# An antibody against a Bacillus MerR family regulator

A cysteine on one of the target's helices sits amid the binding site, with hydrophobic side chains and a positively charged arginine and lysine close by. The target is a MerR family transcriptional regulator from Bacillus, possibly a single domain of it, and the binder is an antibody Fv.

Target sequence: MPYTLKEVMEQCQMTEDAVRYYEKIGLLPTVKRKANGHRVFSEDDKKRLLFIRCLKKTGMSLEEMKPFLSLQEQTDRLDDYSARAAKKLPRRN

Starting antibody: VH: QVQLQQPGAELVKPGASVKLSCKASGYTSTILIFHWVKQRPGHGLEWIGEIFLYKGTTNYNEKIQKKATLTADKSSSTAFMQLSSLTSEDSAVYYCARFELESSSVVWGAGTTVTVSS VL: DILLTQSPAILSVSPGERVSFSCRASQSISRMLHWYQQRTNGSPRLLIKYASTLESGIPSRFSGSGSGTDFTLSINSVESEDIANYYCQQDSSNPLTFGSGTKLEIK

The predicted pose of the binder on its target:
Amino acid sequence: MPYTLKEVMEQCQMTEDAVRYYEKIGLLPTVKRKANGHRVFSEDDKKRLLFIRCLKKTGMSLEEMKPFLSLQEQTDRLDDYSARAAKKLPRRN
Amino acid sequence: QVQLQQPGAELVKPGASVKLSCKASGYTSTILIFHWVKQRPGHGLEWIGEIFLYKGTTNYNEKIQKKATLTADKSSSTAFMQLSSLTSEDSAVYYCARFELESSSVVWGAGTTVTVSS
Amino acid sequence: DILLTQSPAILSVSPGERVSFSCRASQSISRMLHWYQQRTNGSPRLLIKYASTLESGIPSRFSGSGSGTDFTLSINSVESEDIANYYCQQDSSNPLTFGSGTKLEIK
């Protein structure tokens, strides 16, 4: 189910500036747009924003977050990861 | 199958300190946050603080008297809470809870009952 | 501190009835509100996360709704195993806080 920018801001407790910044620096890649130019957020985009929010609360810098977000992105895209919740699996060789 | 192991009870004297442990068993995540929560009879649940196992970063409840120092041992996936200068008001059940960031799920220990008695 | 006010303190219902638990926040917490069950002598158990997302393994008779300041936990057909205290908890800002709880009793 797609979300508007306003919806993800409310549901993830984020400012528009924060969401835009995460997109700019690659923490939130591949945000699609409608024909009118408005952003469309997927369920996976919302999950990623919530994950970023949780990591930020730990005091982790945005740069430190990138390796963890890359693992989540791989998991979502490869879809053969029923083991995603099993931690440490799979590590890239 | 992650479980959190806490000792069941600790009996301590007023003015003493106690160190409570919370050991995660099973598969370990690279992103583990341990929370500590106090529950006195009749007083509900009170958040004490959290520790990020990966970096050792801590956040404490700044709105209550500081009694706790949180530490962790990454190699054993164990979080510790040291309570100092104990009084009868510190008699409570102390829970640890592990937050799994990737799934936003949480696992709770069975709690340690601390009794402060002369 | 964000104050979470739960009402009523005690809910008494008959088996099979629908019941709703109220939690009101002292300021907007968006959807950063979670619901816990605690049975007598038990640890807290997560039921609902982010206002409305059912935790894995929790029966579908549990549901959550709300955003901002007003939140509701519902059980659409109460069972005897649901006798417990129910707490809301926010993680919108530190310190994390819990509501005072609502006790569910079965008539």

Every structure and binding outcome here comes from computational prediction, not measurement. Numbering is sequential along each chain and follows no antibody scheme.

## CDR-H3 and the light-chain loops

What does heavy-chain S103Y do, given that this CDR-H3 serine has no lasting contact with the target?

Predicted affinity is about the same, so the starting design remains the running best. The tyrosine reaches target Phe51, but the antibody shifts and trades contacts: heavy-chain Thr30 finds target Leu71, for example, while heavy-chain Phe99 leaves target Cys54. Gains and losses may cancel.

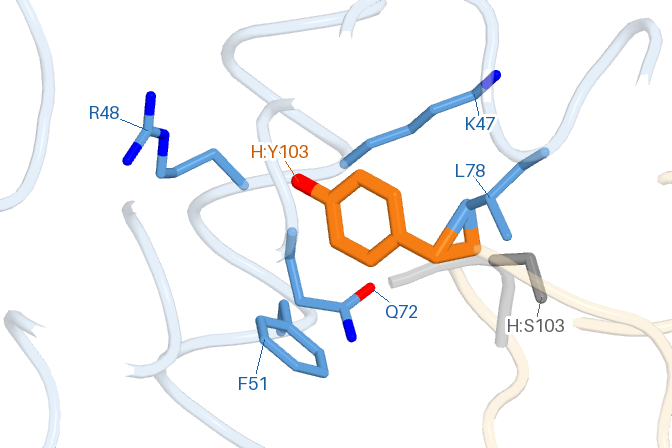
Heavy-chain S103Y, with the old side chain in gray, the new in orange, and target residues including Phe51 in blue. In every panel, a dashed line is a polar contact in that particular model; some don't hold up in repeat predictions, and the text doesn't count them.

Light-chain Tyr50 in CDR-L2 rests against target Leu50. How does Y50T fare?

The swap is expected to hurt badly and is dropped. No reliable arrangement of the complex emerges. Threonine is probably too short to cover the leucine as the ring does.

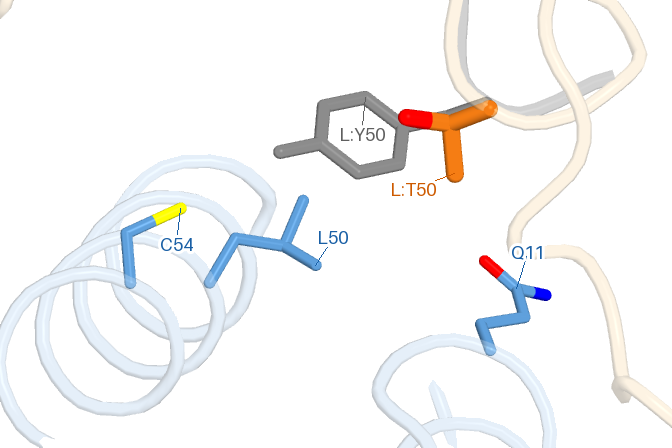
Light-chain Y50T, overlaid on the earlier pose beside target Gln11, Leu50 and Cys54.

Light-chain Asp91 in CDR-L3 forms a salt bridge with target Lys57, and its backbone hydrogen-bonds to target Arg53 and Lys57. What follows from D91Y?

The modelled interaction gets far weaker, and aspartate stays. The antibody's placement becomes uncertain, perhaps because a bulky ring cannot fit where the loop runs so close to the target.

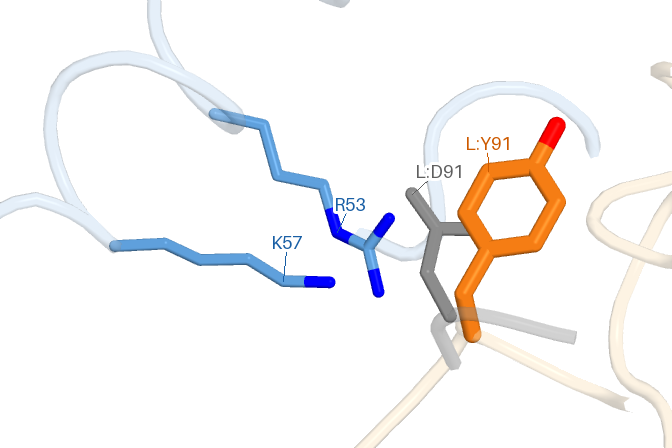
Light-chain D91Y with target Arg53 and Lys57.

What about light-chain D91Q, at that same salt-bridging aspartate?

This design is predicted to be harmless but no better, and is not kept. The pose moves, the Lys57 contacts disappear and the bond to Arg53 survives, while heavy-chain Thr57 gains a hydrogen bond to the backbone of target Thr58. The salt bridge seems dispensable with a neutral polar replacement, though the new bond may compensate.

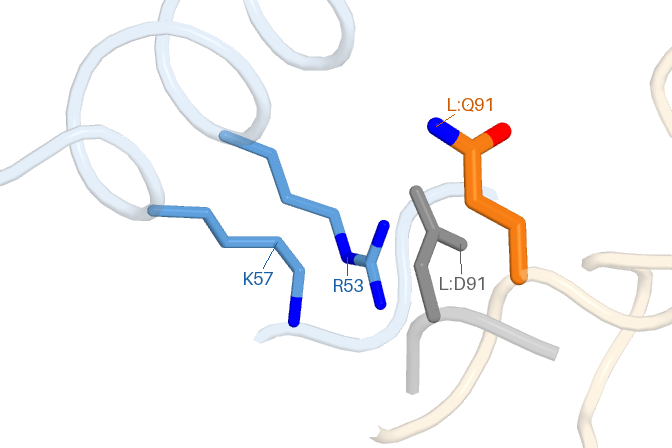
Light-chain D91Q with target Arg53 and Lys57.

## The heavy-chain loops

Heavy-chain Ile33 in CDR-H1 lies against target Thr58. What happens with I33P?

Predicted affinity is much lower, so isoleucine stays. The complex has no dependable pose. Proline restricts the backbone and lacks an amide hydrogen, so it may distort the loop.

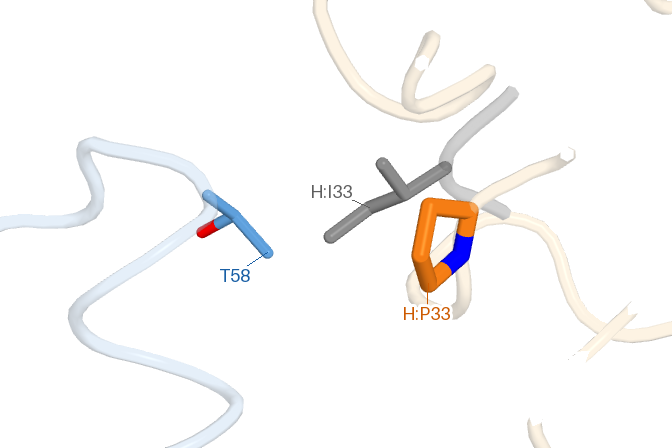
Heavy-chain I33P beside target Thr58.

How does heavy-chain F52H play out in CDR-H2, where the phenylalanine touches target Thr58 and Met60?

It is predicted to be very harmful and is discarded. The antibody cannot be placed with confidence. A smaller, more polar ring is plausibly a poor partner for methionine and the threonine's methyl group.

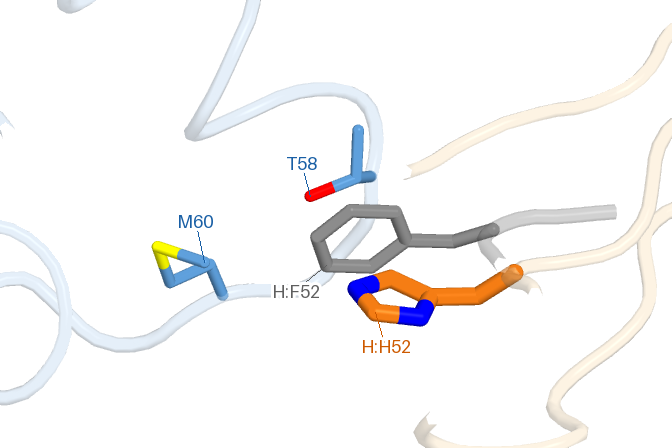
Heavy-chain F52H, overlaid on the earlier pose beside target Thr58 and Met60.

Heavy-chain Ser29 in CDR-H1 touches target Lys87. What does S29T bring?

The modelled interaction gets stronger, and this design becomes the running best. The threonine itself holds no stable contact. In a shifted pose, light-chain Ser67 hydrogen-bonds to target Glu10, while heavy-chain Lys55 loses its packing against target Glu64 and light-chain Ser92 loses its backbone bond to target Arg53. The benefit may be indirect, arising from the loop's shape.

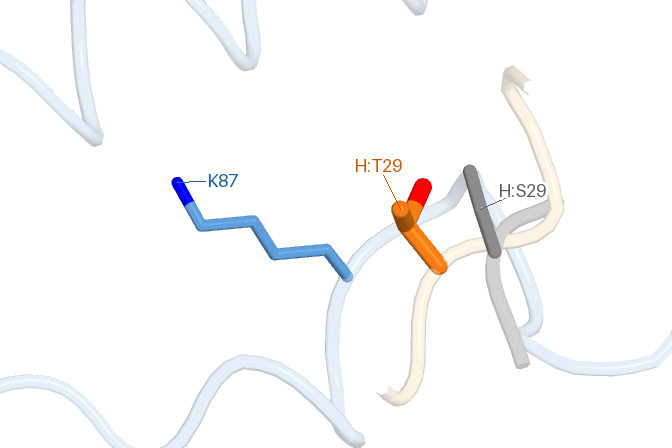
Heavy-chain S29T near target Lys87.

Back at the heavy-chain ring that meets target Thr58 and Met60, what is the effect of F52Y?

The swap is expected to hurt, and phenylalanine is retained. Tyrosine keeps both contacts, but the antibody moves and heavy-chain Glu102 parts from target Phe51. Together with the histidine result, this suggests a preference for a wholly nonpolar ring.

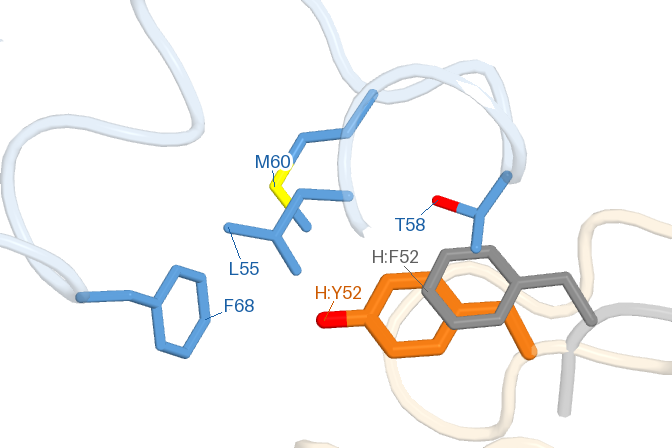
Heavy-chain F52Y among target Leu55, Thr58, Met60 and Phe68.

Heavy-chain Thr28 in CDR-H1 has no regular partner on the target. Does T28D change anything?

Predicted affinity is higher, and T28D joins S29T in the running best. The aspartate only grazes target Pro90, too little to explain the gain. Attraction to the target's positively charged tail, which includes Arg91, is one possibility.

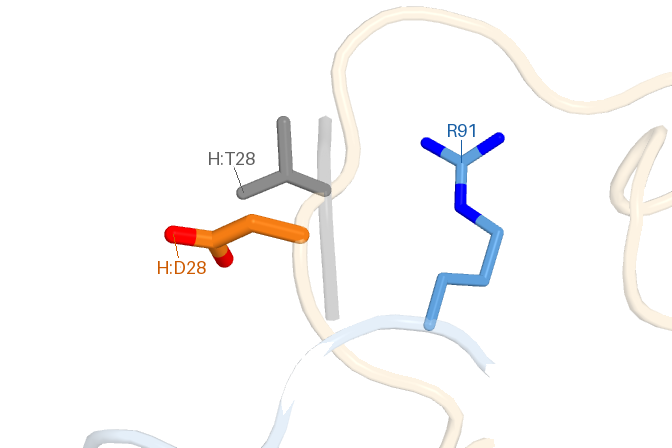
Heavy-chain T28D near target Arg91.

What comes of heavy-chain F99Y, at the CDR-H3 ring covering target Cys54?

The modelled interaction gets much weaker, so the swap is left behind. Tyrosine still meets the cysteine, and in the altered pose light-chain Ser92 regains its backbone bond to target Arg53. These contacts do not account for the loss, though burying a hydroxyl without a partner could.

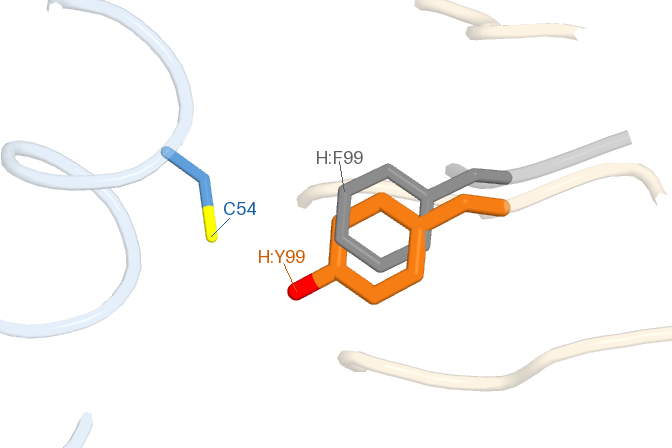
Heavy-chain F99Y beside target Cys54.

## CDR-L3 and the first loop of each chain

Light-chain Ser92 in CDR-L3 hydrogen-bonds to target Gln13. How does S92H compare?

The swap is predicted to be strongly harmful, and serine stays. Histidine keeps the hydrogen bond and also presses against Gln13, but the pose changes and light-chain Ser30 loses touch with that glutamine. The larger side chain may crowd this corner.

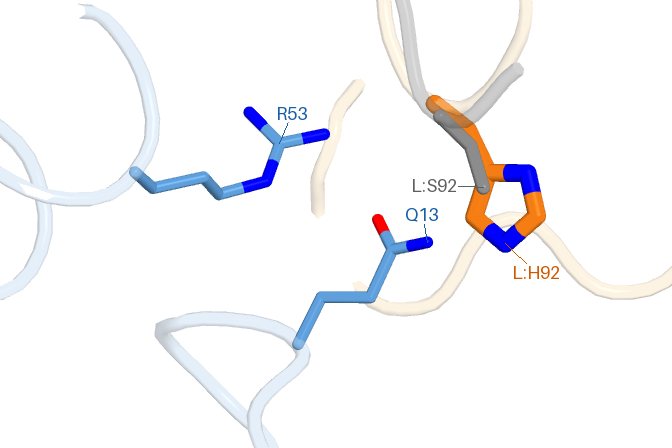
Light-chain S92H with target Gln13 and Arg53.

And light-chain S30T, where the CDR-L1 serine leans on target Gln13?

Predicted affinity hardly moves, leaving the running best as it is. Threonine touches target Glu10 and hydrogen-bonds to its backbone and to Gln13. Such polar bonds may merely replace those made with water.

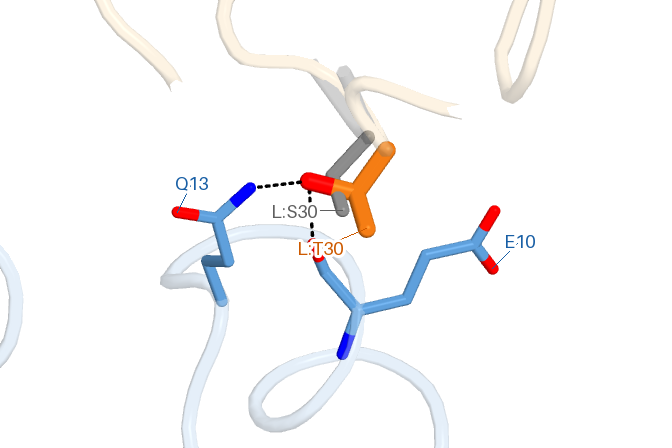
Light-chain S30T with target Glu10 and Gln13.

Heavy-chain Ile31 in CDR-H1 nestles against target Phe51 and Phe68. What does I31T do?

The modelled interaction gets weaker, and the design is set aside. Threonine keeps Phe68, which heavy-chain Phe52 now also reaches, but loses Phe51. A shorter, polar side chain probably fills the space between these aromatic rings less well.

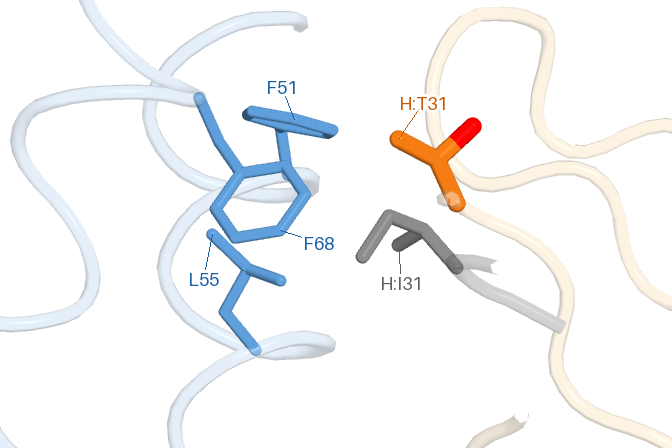
Heavy-chain I31T among target Phe51, Leu55 and Phe68.

What happens with light-chain R31Y, at a CDR-L1 arginine lying along target Gln11?

This swap is expected to help and enters the running best. Tyrosine spans target Glu10 and Gln11, although light-chain Ser30 slips off target Gln13. The flat ring likely covers this helix surface better than a flexible arginine does.

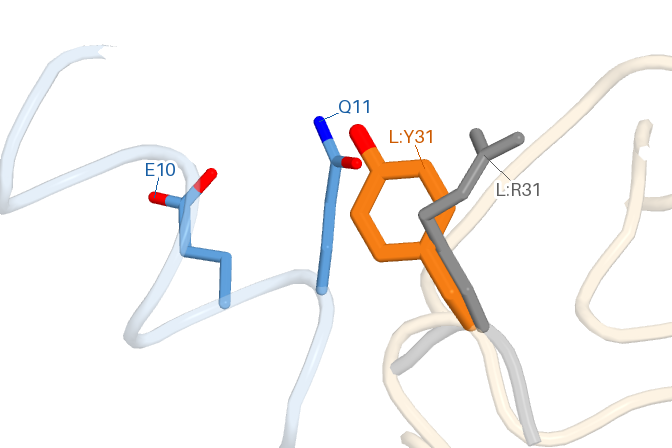
Light-chain R31Y beside target Glu10 and Gln11.

Light-chain Asp91 now holds target Arg53 and Lys57 through backbone hydrogen bonds alone. Where does D91K lead?

Predicted affinity is far lower, and aspartate remains. Both bonds persist, and light-chain Ser30 and Ser92 even recover contacts with target Gln13 and Arg53, respectively. Since neutral glutamine is tolerated here, the likely cause is repulsion between the new lysine and the target's positive pair.

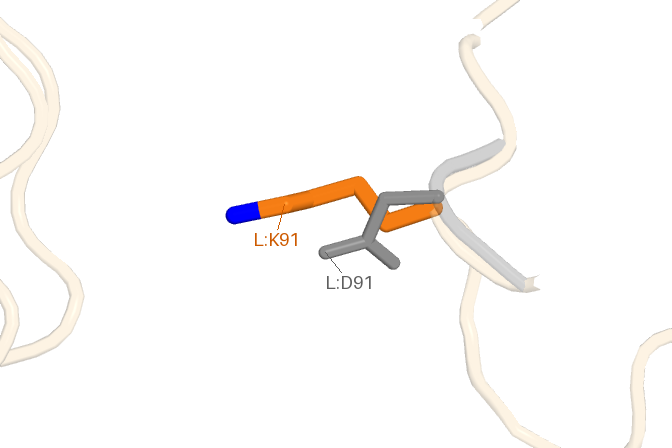
Light-chain D91K, with the old antibody overlaid on the new pose and no target residue near enough to draw.

Heavy-chain Tyr27 in CDR-H1 makes no persistent contact with the target. How does Y27R turn out?

The swap is predicted to be harmless, with no gain, and is not carried forward. Arginine finds no steady partner either, so the position probably contributes little to the interface.

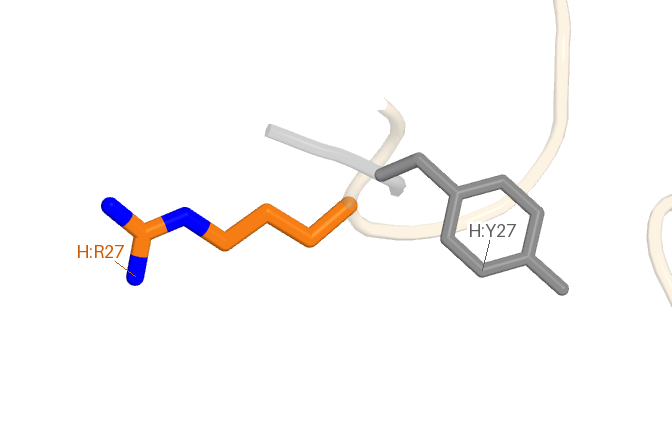
Heavy-chain Y27R, with no target residue near enough to draw.

## The whole interface

Which design comes out best overall?

It carries heavy-chain T28D and S29T with light-chain R31Y. Its predicted affinity is far higher than the starting antibody's, and its interface is modelled with confidence.

Final antibody: VH: QVQLQQPGAELVKPGASVKLSCKASGYDTTILIFHWVKQRPGHGLEWIGEIFLYKGTTNYNEKIQKKATLTADKSSSTAFMQLSSLTSEDSAVYYCARFELESSSVVWGAGTTVTVSS VL: DILLTQSPAILSVSPGERVSFSCRASQSISYMLHWYQQRTNGSPRLLIKYASTLESGIPSRFSGSGSGTDFTLSINSVESEDIANYYCQQDSSNPLTFGSGTKLEIK

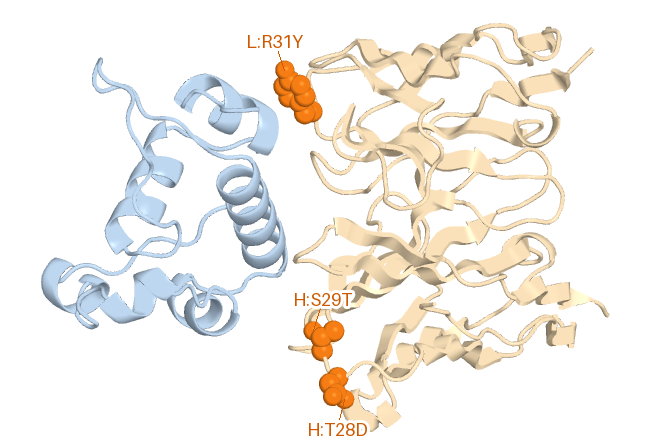
The final complex, with the target in pale blue, the antibody in pale orange and the changed side chains as orange spheres.

What does this target want from a binder?

The predictions favor a hydrophobic heavy-chain core. Heavy-chain Ile31 meets target Phe51 and Phe68, heavy-chain Ile33 and Phe52 cover target Thr58, heavy-chain Phe52 and Tyr54 share target Met60, and heavy-chain Phe99 and Leu101 cover target Cys54.

On the light chain, they favor tyrosine at 50 against target Leu50, tyrosine at 31 over target Glu10 and Gln11, and a small serine at 92 beside target Gln13. Light-chain position 91 suits aspartate or glutamine, facing target Arg53 and Lys57. At the rim, heavy-chain Asp28 and Thr29 are preferred despite little direct contact.

The changes predicted to hurt, and so to avoid, are added polarity at heavy-chain 31, 52 or 99, proline at heavy-chain 33, a short side chain at light-chain 50, rings at light-chain 91 or 92, and positive charge at light-chain 91.